Biochemist: The target is the YpoC-like domain-containing protein from Metabacillus.

Target sequence: MYSSSVPGDFLHEPFGPFQEAFHSELEQVLAINPFYYDICLKTDEQVLWRPWEHADQSVSAIMKRWDALKTTIASGFRSRQKKASRKDMIDGISLFVCCLYWSSGKPVGHLDLRNTDWTAFDIQPVNVHERLNYILIKPEQYHSFVQLDQLFQECEKQFSKQMALKKYKQKNAGKSE

Starting minibinder: MTKEIIRRIRRIIDELFSIAWEIFELIENYPDKLSEDELEFLSELFDEIDDTADELLFEVDNQ

In silico complex, binder last:
Amino acid sequence: MYSSSVPGDFLHEPFGPFQEAFHSELEQVLAINPFYYDICLKTDEQVLWRPWEHADQSVSAIMKRWDALKTTIASGFRSRQKKASRKDMIDGISLFVCCLYWSSGKPVGHLDLRNTDWTAFDIQPVNVHERLNYILIKPEQYHSFVQLDQLFQECEKQFSKQMALKKYKQKNAGKSE
Amino acid sequence: MTKEIIRRIRRIIDELFSIAWEIFELIENYPDKLSEDELEFLSELFDEIDDTADELLFEVDNQ
């Protein structure tokens, strides 16, 4: 666990506490603490592999982790509780935030989501600011889960389109001359 | 229920969520213009409308 060394940029409700994930592979890091790499960067710890520099790999891993997590969340609405697990929804929000930053080639710099300018991102789902605010206010509701899953789908679709265009431009870069 | 009736109900649910969000935005954007009693009334109204819409959405998606 990161004791007093976690930068204040990451100390925003509802996130935390944060665990260390040293010696872990990407998939395990995403399950333990999605912000592990971003926190390490801010604390000047050596990070040999940076997920925002490998977005095709890291976004794919995020989507795989979300697919597993959403199955668990969905079962909560059919249980006696009839609501999402708050912890699982916060984990899902964390993965989504990483998805937006890393797909734009950026590390997560802070978790003050209410004051984040989402218009500065290459990939931004429709009305992401309002939808995230709603989810954070009502994280256990069915509607919040539906919105979060839609946000992931929009992010994946936009990222796939961006990657396809990038590959096309690289293939044709020498032909325009 | 027919597919047309389901579509009408889903549109009503969307409108309920929109109304709830407008009430929430009043609370968030104009707190200095509202008394404590008005803030509590609007907060309760937000919760009632939002919770109702959420229940309807779950029922429609799972019926």

Structural biologist: All structures and binding changes here are computed predictions, not measurements.

Biochemist: What does I9L do in the binder's first helix?

Structural biologist: Predicted binding is about the same. Neither isoleucine nor leucine keeps up contact with the target here. The salt bridge from the binder's Glu28 to the target's Arg114 disappears, at no evident cost. The starting design remains our baseline.

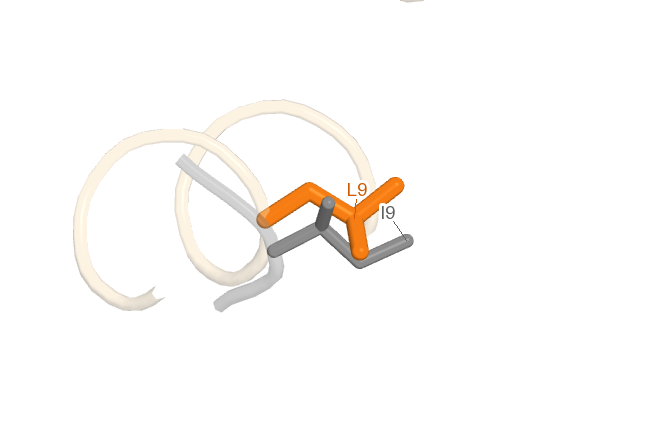
I9L, with the old side chain gray and the new one orange; target residues, blue in other close-ups, are too distant to be drawn. Dashes in these pictures mark polar contacts in a single prediction; the text follows the consensus of the predictions, so the two can differ.

Biochemist: And E28W, further along that helix?

Structural biologist: That variant ranks worse. Tryptophan rests against the target's Arg114 but cannot pair with its charge as glutamate does. The binder's Trp21 also loses touch with the target's Asn133, so the cost may go beyond the salt bridge.

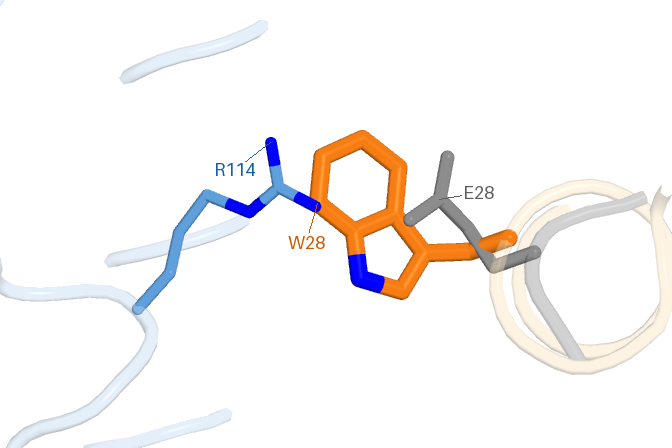
E28W beside the target's Arg114.

Biochemist: What about D54E, in the second helix?

Structural biologist: Predicted affinity is lower. Both acids lie against the target's Gln141 and Tyr142 and hydrogen-bond to the backbone of Tyr142 and His143. Glutamate is one carbon longer, but the contacts don't explain the drop.

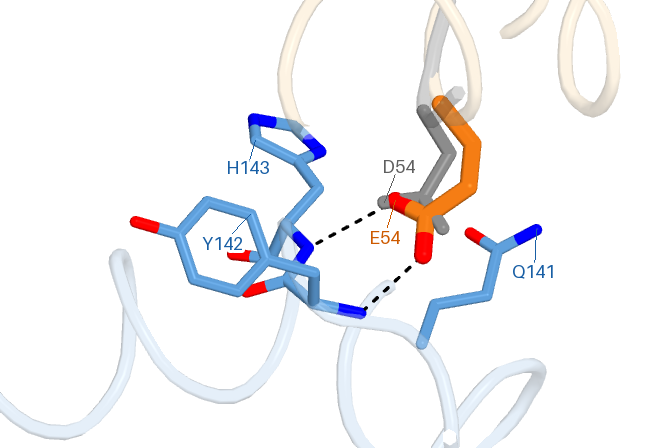
D54E with the target's Gln141, Tyr142 and His143.

Biochemist: How does D47W fare, on the same helix?

Structural biologist: It is expected to be a weaker binder. A salt bridge with the target's Lys138 gives way to simple packing against that lysine, probably a poor trade. Elsewhere, the binder's Asp51 loses its hydrogen bond to the target's Gln141, and Trp21 parts from the target's Asn133.

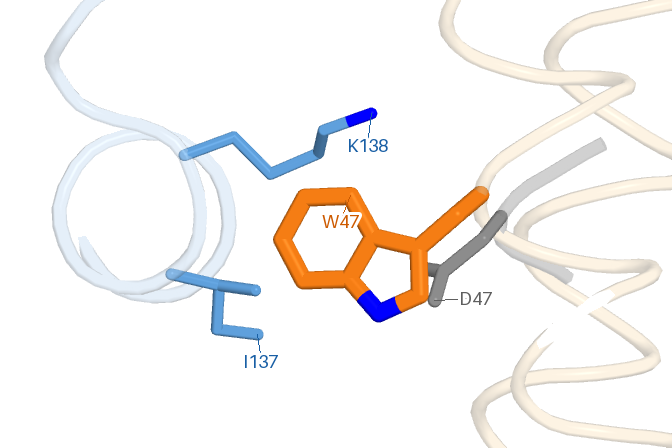
D47W near the target's Ile137 and Lys138.

Biochemist: Back in the first helix, what happens with F17G?

Structural biologist: Predicted binding is weaker. The binder's Phe17 leans on the target's His143, and glycine has no side chain to reach it. Glycine also tends to loosen helices. These costs seem to outweigh any relief from the binder's Glu25 no longer being near the target's similarly charged Glu130.

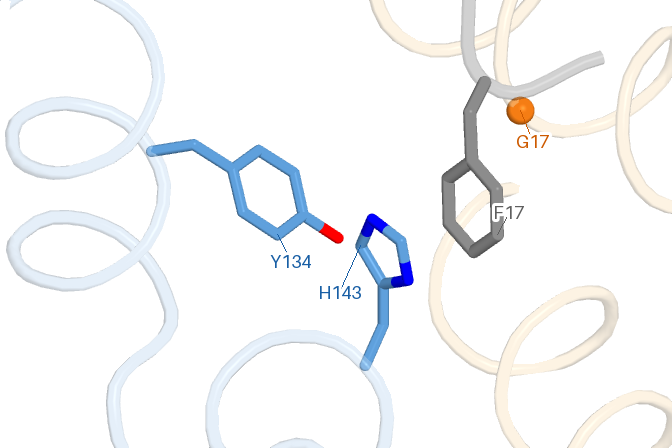
F17G with the target's Tyr134 and His143.

Biochemist: And D61T, near the end of the second helix?

Structural biologist: By the model, it is less likely to bind. Threonine still touches the target's Tyr142, but lacks the hydrogen bond that aspartate makes to it, which suggests that bond is useful.

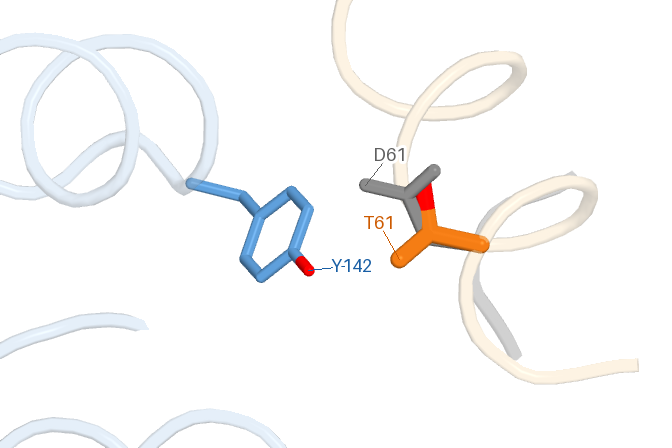
D61T next to the target's Tyr142.

Biochemist: What does D50A do, midway along that helix?

Structural biologist: It ranks worse than the baseline. The binder's Asp50 sits against the target's Tyr134, hydrogen-bonds to Tyr134 and Gln141, and forms a salt bridge with Lys138. Alanine's methyl group can supply none of that polar chemistry. The variant cannot be placed reliably on the target, so its contacts are unknown.

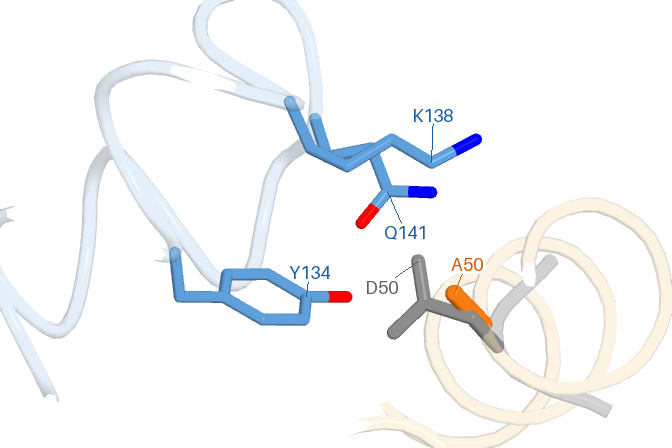
D50A among the target's Tyr134, Lys138 and Gln141.

Biochemist: And D50K at the same spot?

Structural biologist: Predicted affinity is far lower, again without a dependable bound structure. A long, positive side chain plausibly crowds the site and repels the target's Lys138, which aspartate attracts.

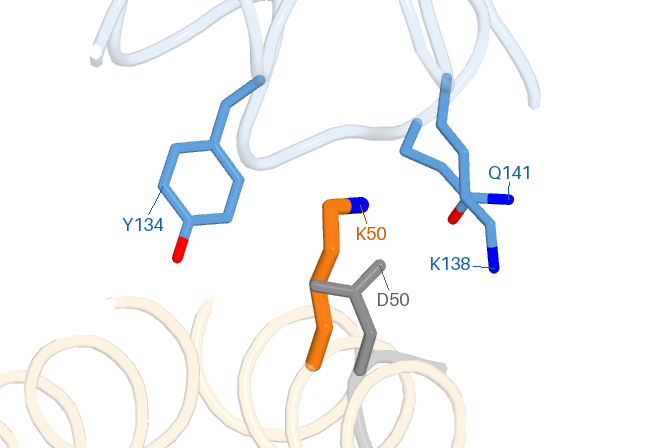
D50K with the target's Tyr134, Lys138 and Gln141.

Biochemist: How about F17N?

Structural biologist: The model makes it much less likely to bind, and leaves its position on the target uncertain. Small, polar asparagine replaces the ring that meets the target's His143. Together with the glycine result, this suggests the position needs a large hydrophobic surface.

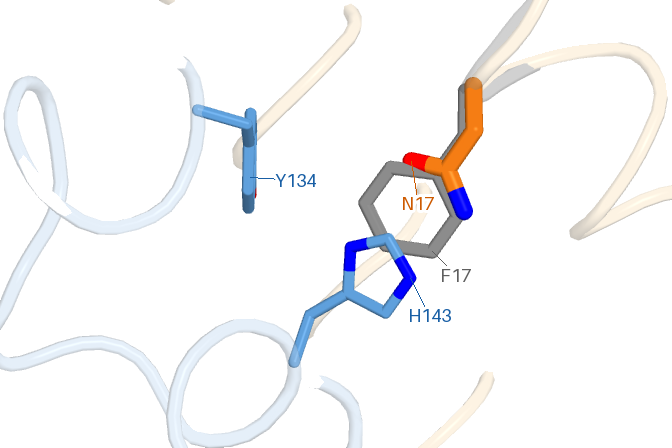
F17N laid onto the baseline's pose, with the target's Tyr134 and His143.

Biochemist: What comes of D50S?

Structural biologist: Predicted binding is far stronger, and this variant becomes the baseline. Serine gives up the salt bridge to the target's Lys138 and the hydrogen bond to Tyr134, while its backbone hydrogen-bonds to Gln141. The binder's Phe17 and Phe46 both gain contact with the target's Tyr134, and its Glu25 is no longer close to the target's Glu130.

My inference is that a smaller residue lets those rings close around the tyrosine. Size alone can't be the reason, since alanine ranks worse; serine's hydroxyl may suit these polar surroundings.

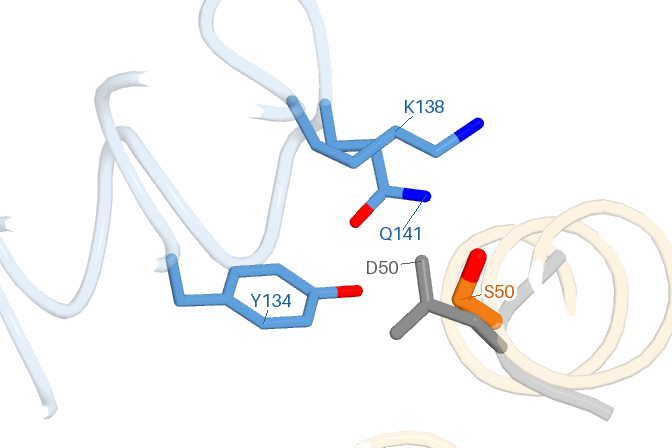
D50S amid the target's Tyr134, Lys138 and Gln141.

Biochemist: From that baseline, what does S50W do?

Structural biologist: It ranks far worse. No trustworthy arrangement emerges, so I can't say whether the backbone bond to the target's Gln141 survives. Tryptophan is probably too bulky for the space beside the target's Tyr134, consistent with the lysine result.

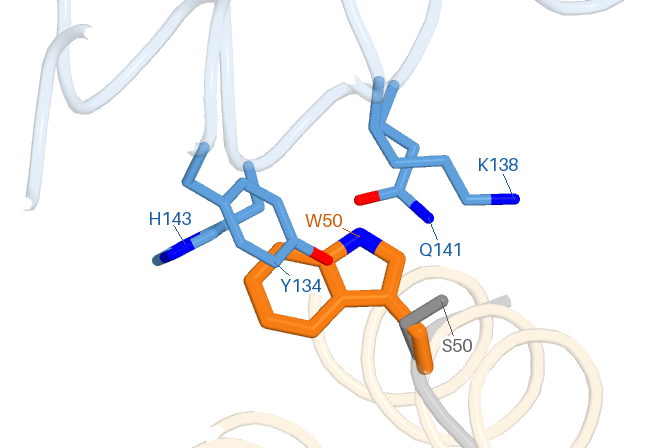
S50W laid onto the baseline's pose, with the target's Tyr134, Lys138, Gln141 and His143.

Biochemist: And L57V, later in the second helix?

Structural biologist: Predicted affinity is essentially unchanged, so leucine stays. Leucine touches the target's Tyr142 and His143, whereas the shorter valine reaches only Tyr142. A hydrogen bond from the binder's Asn62 to the target's Arg78 also goes. Neither loss appears to matter much.

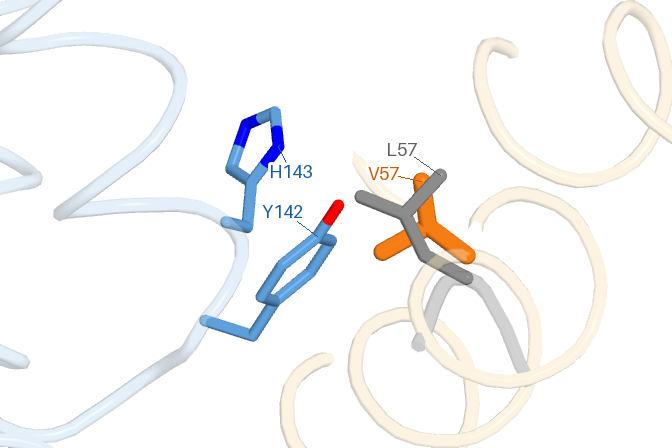
L57V beside the target's Tyr142 and His143.

Biochemist: What about F46I, earlier in that helix?

Structural biologist: That is expected to be a much weaker binder. Phenylalanine nestles against the target's Tyr134, Ile137 and Lys138, while isoleucine makes no lasting contact. The binder's Asp51 also loses its salt bridge with Lys138, and a new hydrogen bond from Ser50 to the target's Gln141 doesn't compensate. Being hydrophobic is apparently not enough here; the ring's reach and flat face probably count.

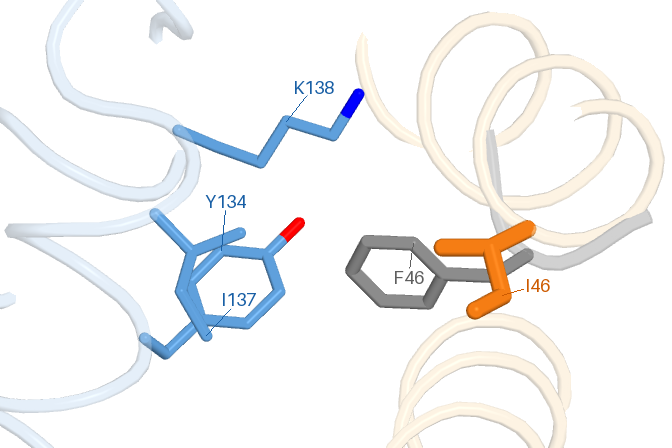
F46I with the target's Tyr134, Ile137 and Lys138.

Biochemist: How does D54N compare?

Structural biologist: It ranks about level and isn't carried forward. Asparagine keeps the hydrogen bonds to the backbone of the target's Tyr142 and His143, and still lies against Gln141, though no longer against Tyr142. The binder's Ser50 trades its backbone bond to Gln141 for contact with the target's Tyr134, and Asn62 lets go of the target's Arg78. Given the glutamate result, length seems more important than charge at position 54.

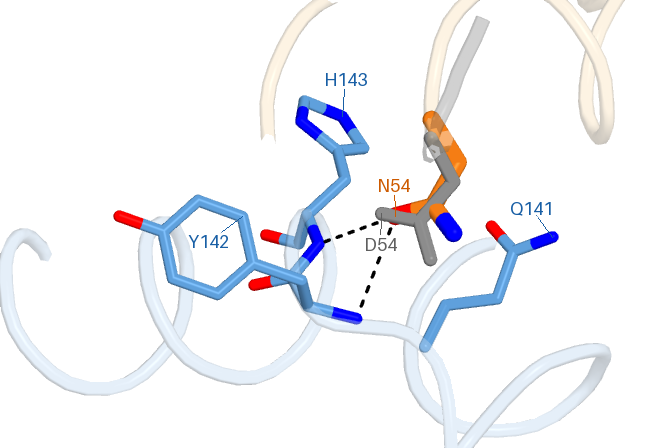
D54N near the target's Gln141, Tyr142 and His143.

Biochemist: What is the effect of L57H?

Structural biologist: Predicted affinity is higher, and the mutation joins D50S in the baseline. Histidine keeps leucine's contacts with the target's Tyr142 and His143, reaches Val146, and adds a hydrogen bond to His143. A ring that can both pack and hydrogen-bond likely suits this partly polar patch better than leucine or valine.

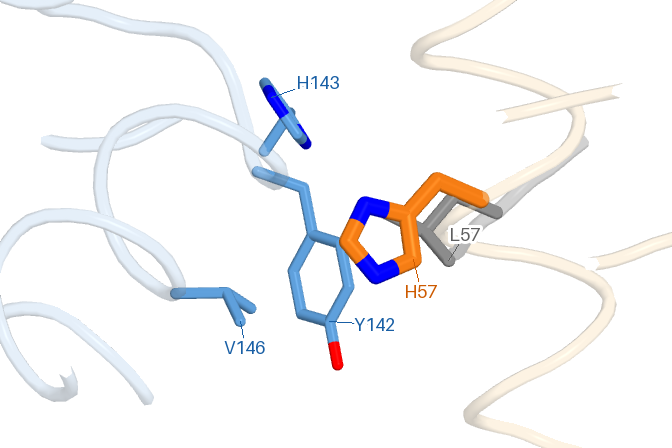
L57H with the target's Tyr142, His143 and Val146.

Biochemist: And W21Y, in the first helix?

Structural biologist: Predicted binding hardly moves, so the baseline keeps tryptophan. Either ring lies across the target's Glu130, Asn133 and Tyr134. Tyrosine adds a hydrogen bond to Asn133 without clear benefit, perhaps because that bond only replaces ones made with water.

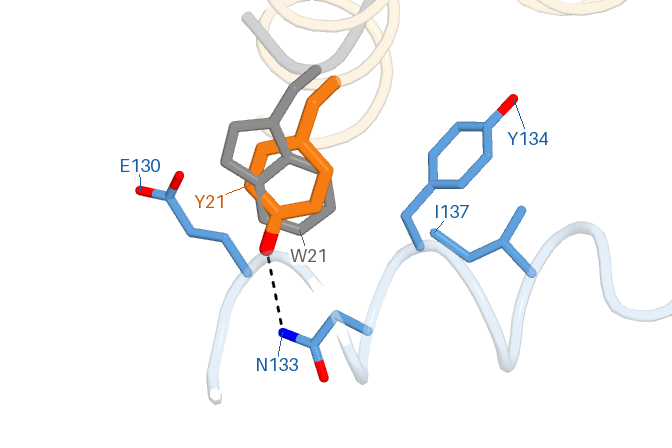
W21Y alongside the target's Glu130, Asn133, Tyr134 and Ile137.

Biochemist: Which design is best overall?

Structural biologist: The D50S/L57H variant. It ranks far better than the start, and its interface is predicted with confidence.

Its sequence: MTKEIIRRIRRIIDELFSIAWEIFELIENYPDKLSEDELEFLSELFDEISDTADELHFEVDNQ

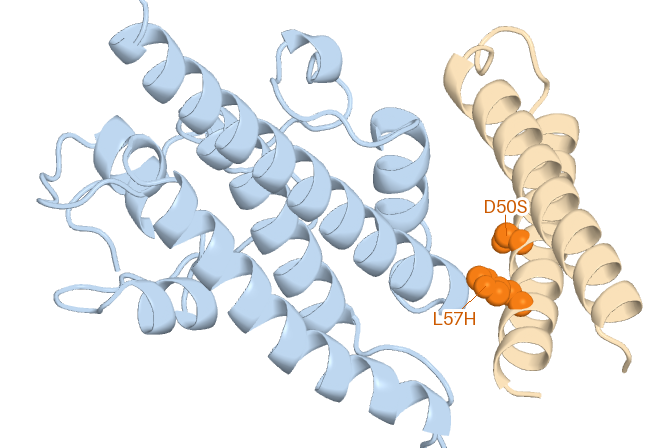
The whole final complex, with the target pale blue, the binder pale orange and the D50S/L57H side chains as orange spheres.

Biochemist: So what does this target want from a binder?

Structural biologist: The predictions favor aromatic rings around the target's Tyr134, Ile137 and His143. The binder's Phe17 and Phe46 look especially important, and position 21 accepts tryptophan or tyrosine. Its Phe24 meets the target's Ile137, and its Phe58 meets the target's Phe77 and Tyr142, though no variant probes either.

At binder position 50 they favor small, polar serine. Position 54 suits a short side chain, aspartate or asparagine, that hydrogen-bonds to the target's backbone, and position 57 suits histidine, bonding to the target's His143. They also favor keeping the surrounding acids: the binder's Glu28 facing the target's Arg114, its Asp47 and Asp51 facing Lys138, and its Asp61 bonding to Tyr142.

They disfavor alanine, bulk or positive charge at binder position 50, a longer acid at 54, threonine at 61, tryptophan in place of the acids at 28 and 47, and losing the ring at 17 or 46.